Mutating a nanobody against a bacterial integron cassette protein

The target is a putative integron gene cassette protein from bacteria: MQNNDGIGLMNDTKWDELRIAMYEYPQTLMWRTKDIENGYISEWDAEWYYHFRPSLNSYKTIEWVEILIDDEQTKQEIIKILKKIHVPGEVEETIIRVYGYAKDKYVDYI

The starting nanobody, numbered sequentially along its chain: QVQLVESGGGLVQAGGSLRLSCAASGSISNAKLAGWYRQAPGKQRELVAAILRNGRTYYADSVKGRFTLSRDNAKNTVYLQMNSLKPEDTAVYYCNVRLYRDYWGQGTQVTVSS

Folding the sequences together gives this model.
């Protein structure tokens, strides 16, 4: 369904692959999300398996997730993982952002 | 297998302080993460503070400047110093240590009266 929330870019399978890959990564990665419906940005969290998994509409409300990465080697490893999953996003100095929706800009694949 | 035992919770007036301790039954020196989550009634469990293997610390915005996380690897213990407590800090606080897998304590109640 399309309203004023933008165009969906992810499906549940890709979100699950990302969640499990981040959970299994040898170092703990911090994450936070922006909600597409109300714009709320969550606090940072480190629990990927239970807290980042869907319950009622959990994946469907993710405008984006930011993954905090402040180490270049880790960043390159995570980029490789995300490329294999084939997710839309951006790589910045200390974060990688993966988009669930394209609201007001073009988003390319990592 | 590791067991975590929290202590130091209780009832305190707003503006007061508490120090939570989490004693692990085994070594936590290689933990990927050691820290504290909290859960207030009707809310999701949220990260309060964490210290990573490389020593970097993270704090929820709502507790920055008031809470201090520390770790004593020799005692296999994680501490949360909570100052300037507010009623909004009322919750069950859970110790979390990630080694090969996640370990959780059973929780300790913190109640801050106005």
């Amino acid at each position: 369904m399309q309203n004023n929330d933008g165009i969906g870019l992810m499906n549940d399978t890709k979100w699950d692959e990302l969640r499990i890959a981040m959970y299994e990564y040898p170092q703990t990665l911090m994450w936070r999300t922006k909600d597409i419906e109300n714009g709320y940005i969550s606090e940072w969290d480190a629990e990927w398996y239970y807290h980042f998994r869907p319950s009622l509409n959990s994946y469907k409300t993710i405008e984006w997730v930011e993954i905090l990465i402040d180490d270049e080697q880790t960043k390159q490893e995570i980029i490789k993982i995300l490329k294999k999953i084939h997710v839309p996003g951006e790589v910045e100095e200390t974060i990688i952002r993966v988009y669930g929706y394209a609201k007001d800009k073009y988003v390319d694949y990592i | 297998q590791v067991q975590l035992v929290e202590s130091g919770g209780g009832l305190v007036q707003a503006g007061g302080s508490l120090r939570l301790s989490c004693a692990a039954s085994g070594s936590i020196s290689n933990a990927k993460l050691a820290g504290w989550y909290r859960q207030a009634p009707g809310k999701q469990r949220e990260l309060v503070a964490a210290i990573l293997r490389n020593g970097r610390t993270y704090y929820a915005d709502s507790v920055k400047g008031r809470f201090t996380l520390s770790r004593d690897n020799a005692k296999n213990t994680v501490y949360l110093q909570m100052n300037s407590l507010k009623p909004e800090d009322t919750a069950v606080y859970y110790c979390n240590v990630r080694l090969y897998r996640d370990y959780w304590g059973q929780g300790t109640q913190v109640t801050v009266s106005s």

All structures and binding changes here are computed predictions, not laboratory measurements.

The first variant combines R56M and Y58Q in the nanobody's CDR2 loop. R56 forms a salt bridge with the target's D70, and Y58 packs against its M30 and L68. Predicted binding is greatly reduced, and the starting design remains the current lead. No reliable complex emerges. Methionine removes a charge and glutamine removes an aromatic surface, so either could be responsible.

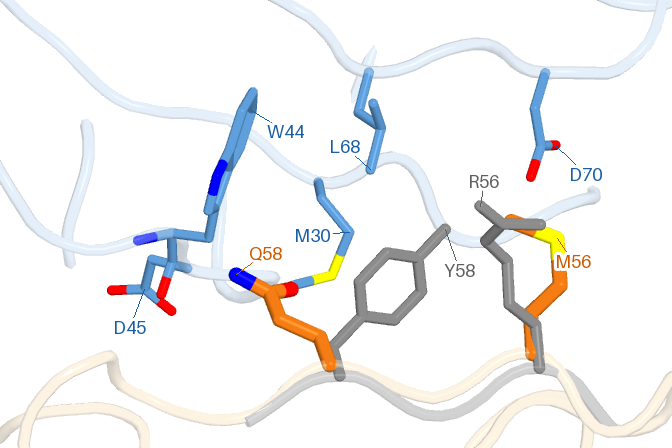
R56M and Y58Q near target M30, W44, D45, L68 and D70, with old side chains gray, new ones orange and target residues blue. Only one of the repeated predictions is pictured each time, with dashes for its possible hydrogen bonds; the text goes by what most predictions agree on, which may be fewer bonds.

Y58F trims the hydroxyl from the same ring, while D102L in CDR3 replaces an aspartate lying near the like charge of target E47. This variant is predicted to bind more weakly and is dropped. F58 keeps the tyrosine's packing, but L102 only grazes target Y23, E47 and Y50, and the nanobody's framework residue L47 loses target M30 and D45. Removing a repulsion is apparently not enough when the replacement gains so little contact.

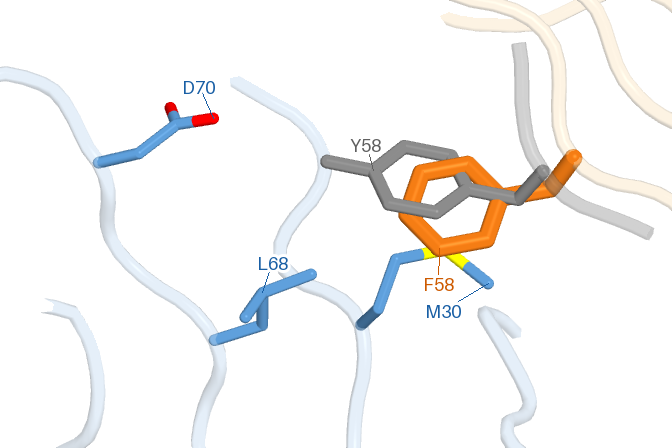
Y58F with target M30, L68 and D70.

K32W changes a CDR1 lysine resting on target P26, and R98H changes a CDR3 arginine that brushes target T28 and A46. The modelled interaction gets much weaker, leaving the lead as it is. There is no trustworthy pose to inspect. Tryptophan can stack well on proline, but these mutations trade flexible, positive side chains for rigid rings, which may suit this acidic target poorly.

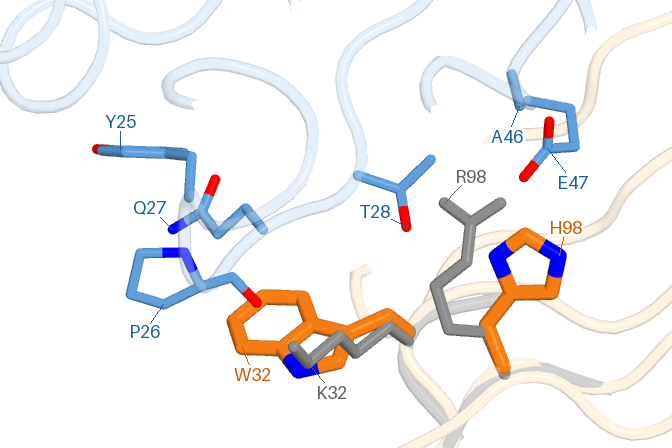
K32W and R98H among target Y25, P26, Q27, T28, A46 and E47.

K32W is next paired with L52R, which replaces a CDR2 leucine packed against target T28. Predicted binding falls sharply, the placement is uncertain, and the variant is discarded. Suspicion of tryptophan at 32 grows, although a long, charged arginine could also disrupt the leucine's small nonpolar contact.

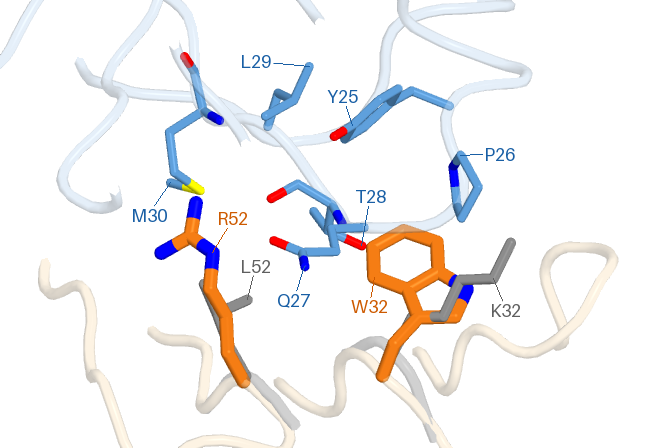
K32W and L52R beside target Y25, P26, Q27, T28, L29 and M30.

R98K and R101D both lie in CDR3, where R98 has only its faint contact with target T28 and A46, and R101 has no lasting contact. Predicted binding is improved, and this variant becomes the current lead. K98 forms a salt bridge with target E47, while D101 stays clear of the target. Elsewhere, the nanobody's K32 and R53 gain hydrogen bonds to the backbone of target Y25 and P26, respectively, and K32 adds packing on Q27. The shorter lysine may place its charge better, though D101 could contribute by shaping the loop.

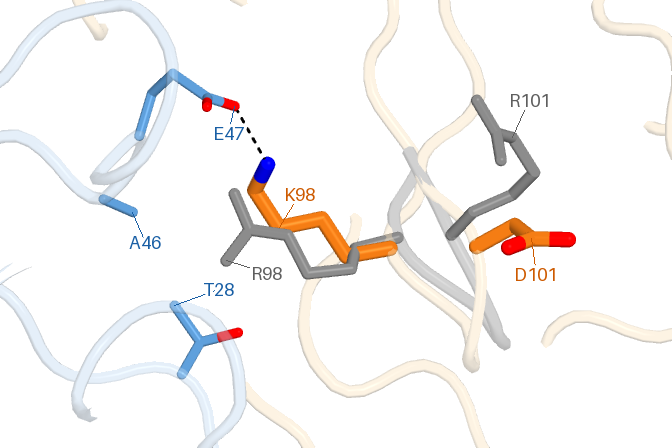
R98K and R101D, shown with target T28, A46 and E47.

In the new lead, K32T and R56N shorten the lysine that holds target Y25, P26 and Q27 and the arginine that pairs with target D70. The variant is predicted to bind far more weakly and is not kept. The nanobody sits differently, with T32 against target A46 and E47 and N56 just reaching Q27. Threonine is probably too short to reproduce the lysine's backbone hydrogen bond, which may help set the orientation.

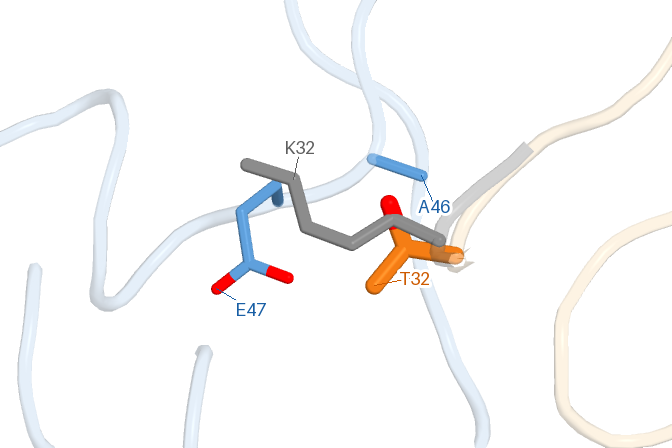
K32T with target A46 and E47.

L33A shrinks a CDR1 leucine that rests on target T28, and Y58R replaces the ring on target M30 and L68. Predicted binding is much reduced, so neither mutation is retained. The complex is too uncertain to assign contacts. A charged group is plausibly a poor partner for methionine and leucine, but the alanine's share is unknown.

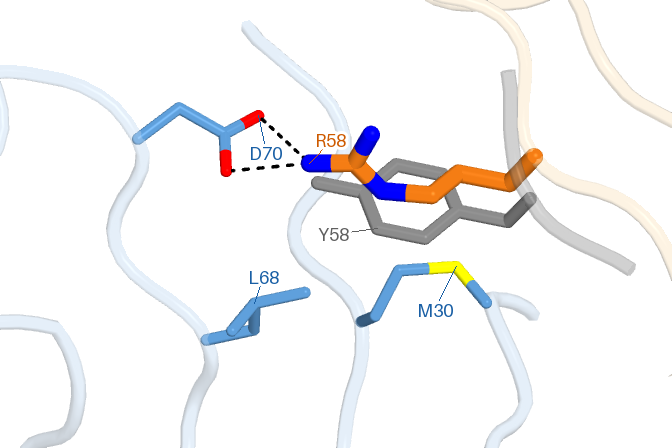
Y58R near target M30, L68 and D70.

R56K and K98Y alter the nanobody residues that form salt bridges with target D70 and E47, respectively. The modelled interaction becomes far weaker, and the lead stands. No dependable pose is found. Lysine preserves the charge at 56, so the bulky, neutral tyrosine at 98 is the more obvious suspect, though it is not tested alone.

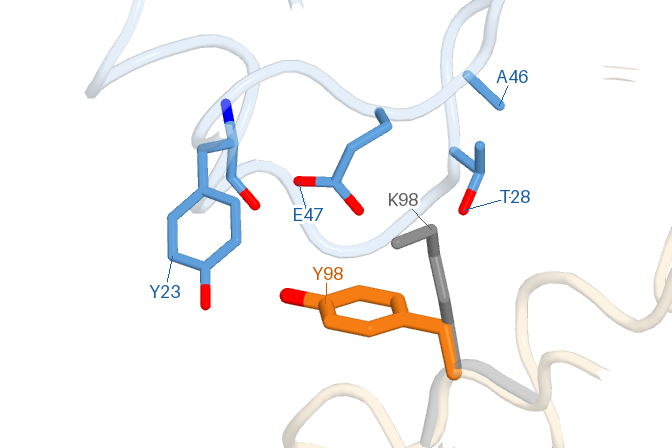
K98Y with target Y23, T28, A46 and E47.

Y58W enlarges the ring on target M30 and L68, and K98R restores the original arginine in place of the lysine paired with target E47. Predicted binding drops steeply, with no convincing pose, and the variant is set aside. Both mutations look conservative, yet tryptophan may be too wide, and the reversion may undo the earlier gain.

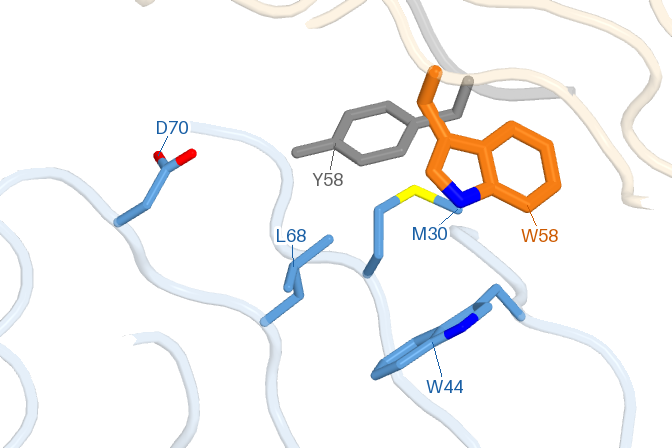
Y58W with target M30, W44, L68 and D70.

L33S replaces the leucine on target T28, while D102T replaces the aspartate near target E47. This variant is predicted to bind more tightly and takes over as the current lead. S33 still packs on T28 and now hydrogen-bonds to it. T102 packs on target Y50 and hydrogen-bonds to target Y23 through both side chain and backbone. K98 gives up its salt bridge to pack on Y23 and bond to its backbone, and K32 loses target Q27.

Small hydroxyl side chains seem to suit both sites. Like the earlier leucine, threonine removes the repulsion at 102, but it also offers a polar partner. Since the mutations arrive together, neither can take sole credit.

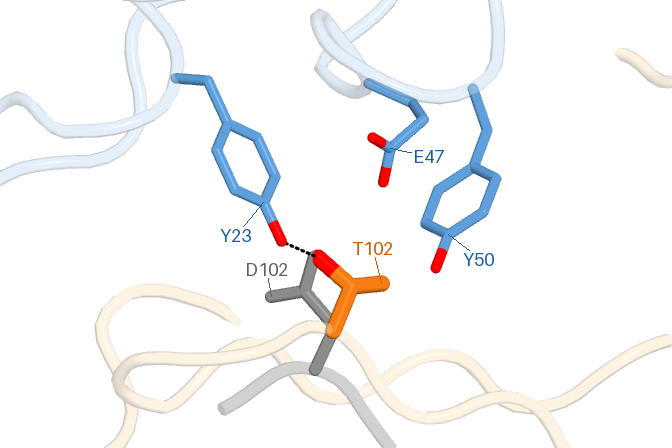
D102T with target Y23, E47 and Y50.

With these changes in place, L52D and R56Y replace the leucine on target T28 and the arginine on target D70. The modelled interaction weakens greatly, and the lead is kept. The nanobody has no well-defined placement. Adding a negative charge and removing a positive one probably makes CDR2 a worse match for an acidic target, and aspartate is a poor substitute for nonpolar packing.

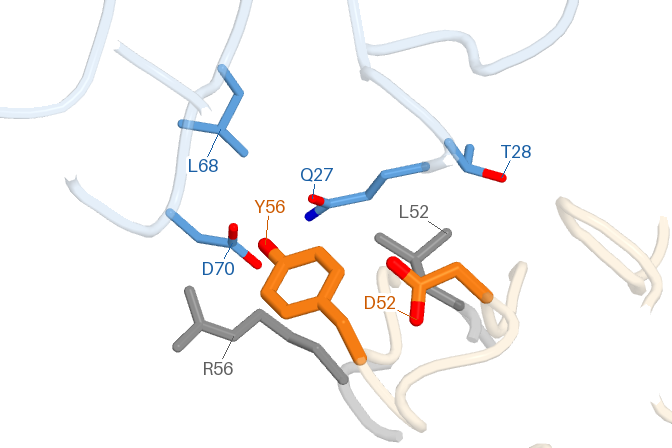
L52D and R56Y with target Q27, T28, L68 and D70.

K32R changes the lysine that bonds to the target's Y25 backbone and packs on P26, and L52I reshapes the side chain on target T28. Predicted binding is essentially unchanged, so the lead stays. R32 keeps P26 and bonds to the backbone of target E24 instead, while I52 touches both Q27 and T28. The nanobody's Y58, which in this lead lies on target M30 and W44, trades W44 for L68. Preserving each side chain's character appears to preserve its job.

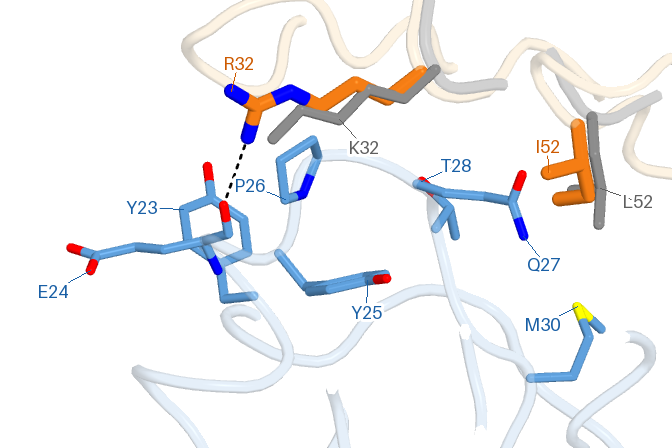
K32R and L52I with target Y23, E24, Y25, P26, Q27, T28 and M30.

K98I replaces the lysine that holds target Y23, and D101R restores arginine where the aspartate only skims Y23. The variant is predicted to bind much more weakly and is dropped. The pose shifts, putting I98 on target D45 and A46 and R101 at the edge of H51. Isoleucine cannot supply lysine's side-chain hydrogen bond, which may explain the move, although the charge reversal at 101 could also matter.

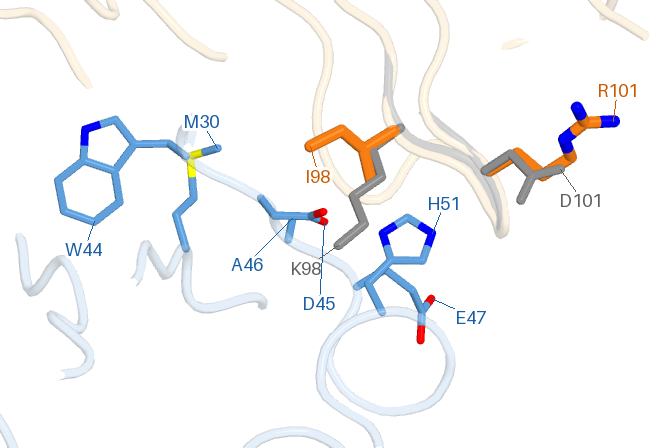
K98I and D101R with target M30, W44, D45, A46, E47 and H51.

L52Y and N54Y put aromatic rings into CDR2, where L52 meets target T28 and N54 lightly touches target D70. Predicted binding is heavily reduced, and neither is carried forward. With no credible pose, crowding by the larger side chains is only a guess.

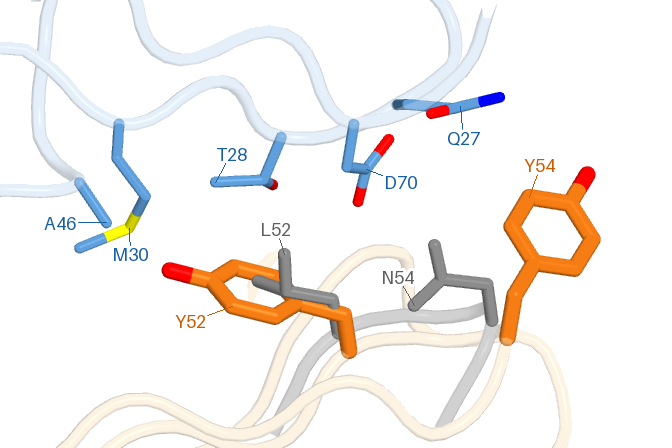
L52Y and N54Y with target Q27, T28, M30, A46 and D70.

Y58E replaces the ring on target M30 and W44, and Y100R replaces a CDR3 tyrosine in marginal contact with target Y23. The modelled interaction gets far weaker, leaving the lead in place. The pose is again unresolved. Glutamate would remove aromatic packing and bring negative charge toward target E43, a likely penalty, though R100 may contribute too.

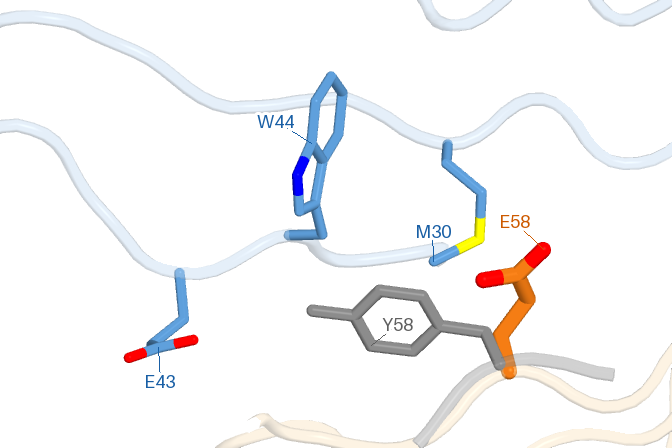
Y58E near target M30, E43 and W44.

S33G removes the side chain that hydrogen-bonds to target T28, and R56Q neutralizes the partner of target D70. Predicted binding is reduced, and the variant is not adopted. G33 bonds to T28 through its backbone but no longer packs on it, and Q56 hardly reaches D70. The nanobody's K32 loses target Y25 while gaining Q27 and a backbone hydrogen bond with T28, and L52 also gains Q27. This rearrangement suggests that serine helps position CDR1.

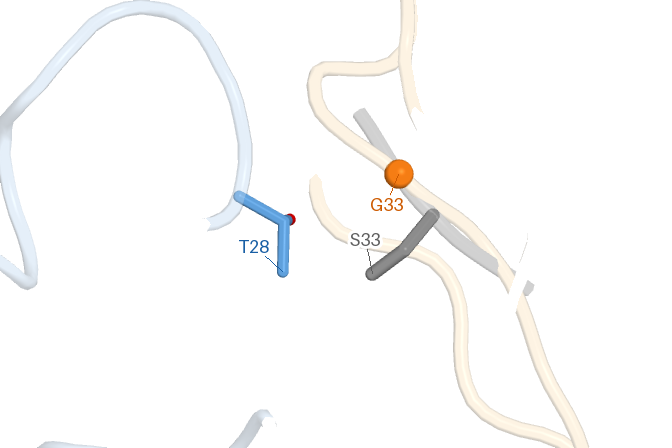
S33G beside target T28.

R56P replaces the arginine paired with target D70, and D101E lengthens the aspartate at the fringe of target Y23. Predicted binding stays about the same, as does the choice of lead. P56 has no persistent target contact, E101 still only grazes Y23, and the nanobody's L52 gains packing on target M30. The D70 salt bridge therefore looks dispensable here, perhaps offset by that packing or by a stiffer loop. Earlier losses involving position 56 may owe much to the accompanying mutations.

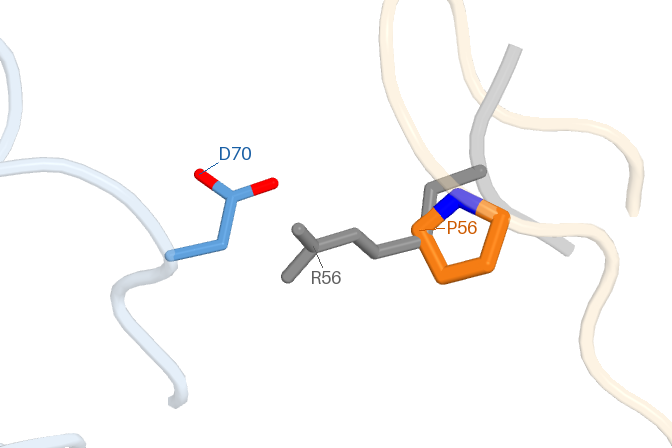
R56P beside target D70.

L52G strips away the side chain on target T28, and Y100F removes a hydroxyl from the ring that skims target Y23. This variant is predicted to bind more weakly, and the lead holds. G52 loses steady contact with the target, while F100 behaves much like the tyrosine. Lost packing at 52, possibly with extra loop flexibility, is the likelier cause.

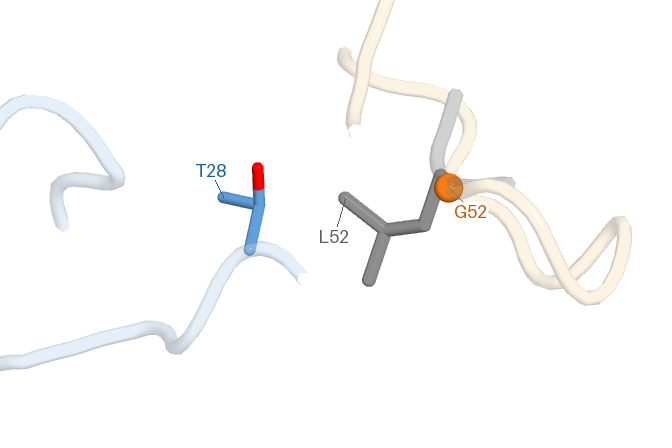
L52G beside target T28.

The best design carries L33S, R98K, R101D and D102T. It has a confidently modelled interface and is predicted to bind far more tightly than the starting nanobody.

Its sequence is: QVQLVESGGGLVQAGGSLRLSCAASGSISNAKSAGWYRQAPGKQRELVAAILRNGRTYYADSVKGRFTLSRDNAKNTVYLQMNSLKPEDTAVYYCNVKLYDTYWGQGTQVTVSS

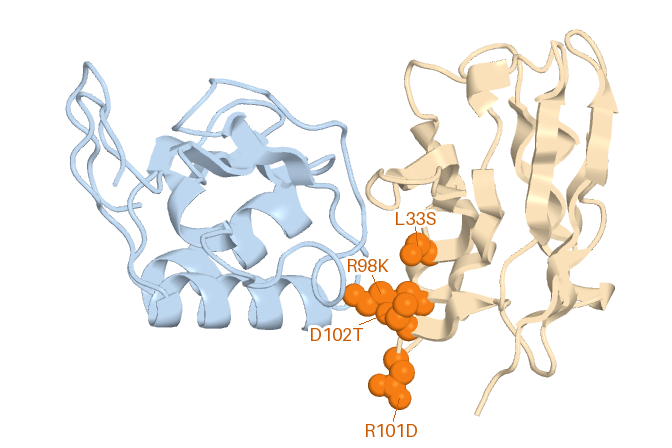
The whole final complex, with the target pale blue, the nanobody pale orange and side chains that differ from the start as orange spheres.

For this target, the predictions favor hydrogen bonds along the stretch from Y23 to T28, supported by modest packing. Nanobody position 32 suits a long, positive donor, lysine or arginine, that can lie on target P26 and reach the nearby backbone, which R53 also engages. Position 33 suits serine against target T28. In CDR3, the preference is for lysine at 98 and threonine at 102, both engaging target Y23, with an acidic residue at 101 whose role the contacts do not explain.

For packing, the predictions favor leucine or isoleucine at nanobody position 52 against target T28, and tyrosine at 58 against target M30 and W44. Position 56 can pair with target D70 but also tolerates proline. The framework, never mutated here, carries the rest: nanobody Y37, R45, L47 and W104 together cover target D45, A46, E47 and H51. Nanobody D61 remains near the like charge of target E43, an untested mismatch.

The predictions argue against tryptophan or a short side chain at 32, glycine at 33, glycine, charge or an aromatic ring at 52, and replacing Y58 or K98. Because every variant pairs mutations, these are trends rather than verdicts on single residues.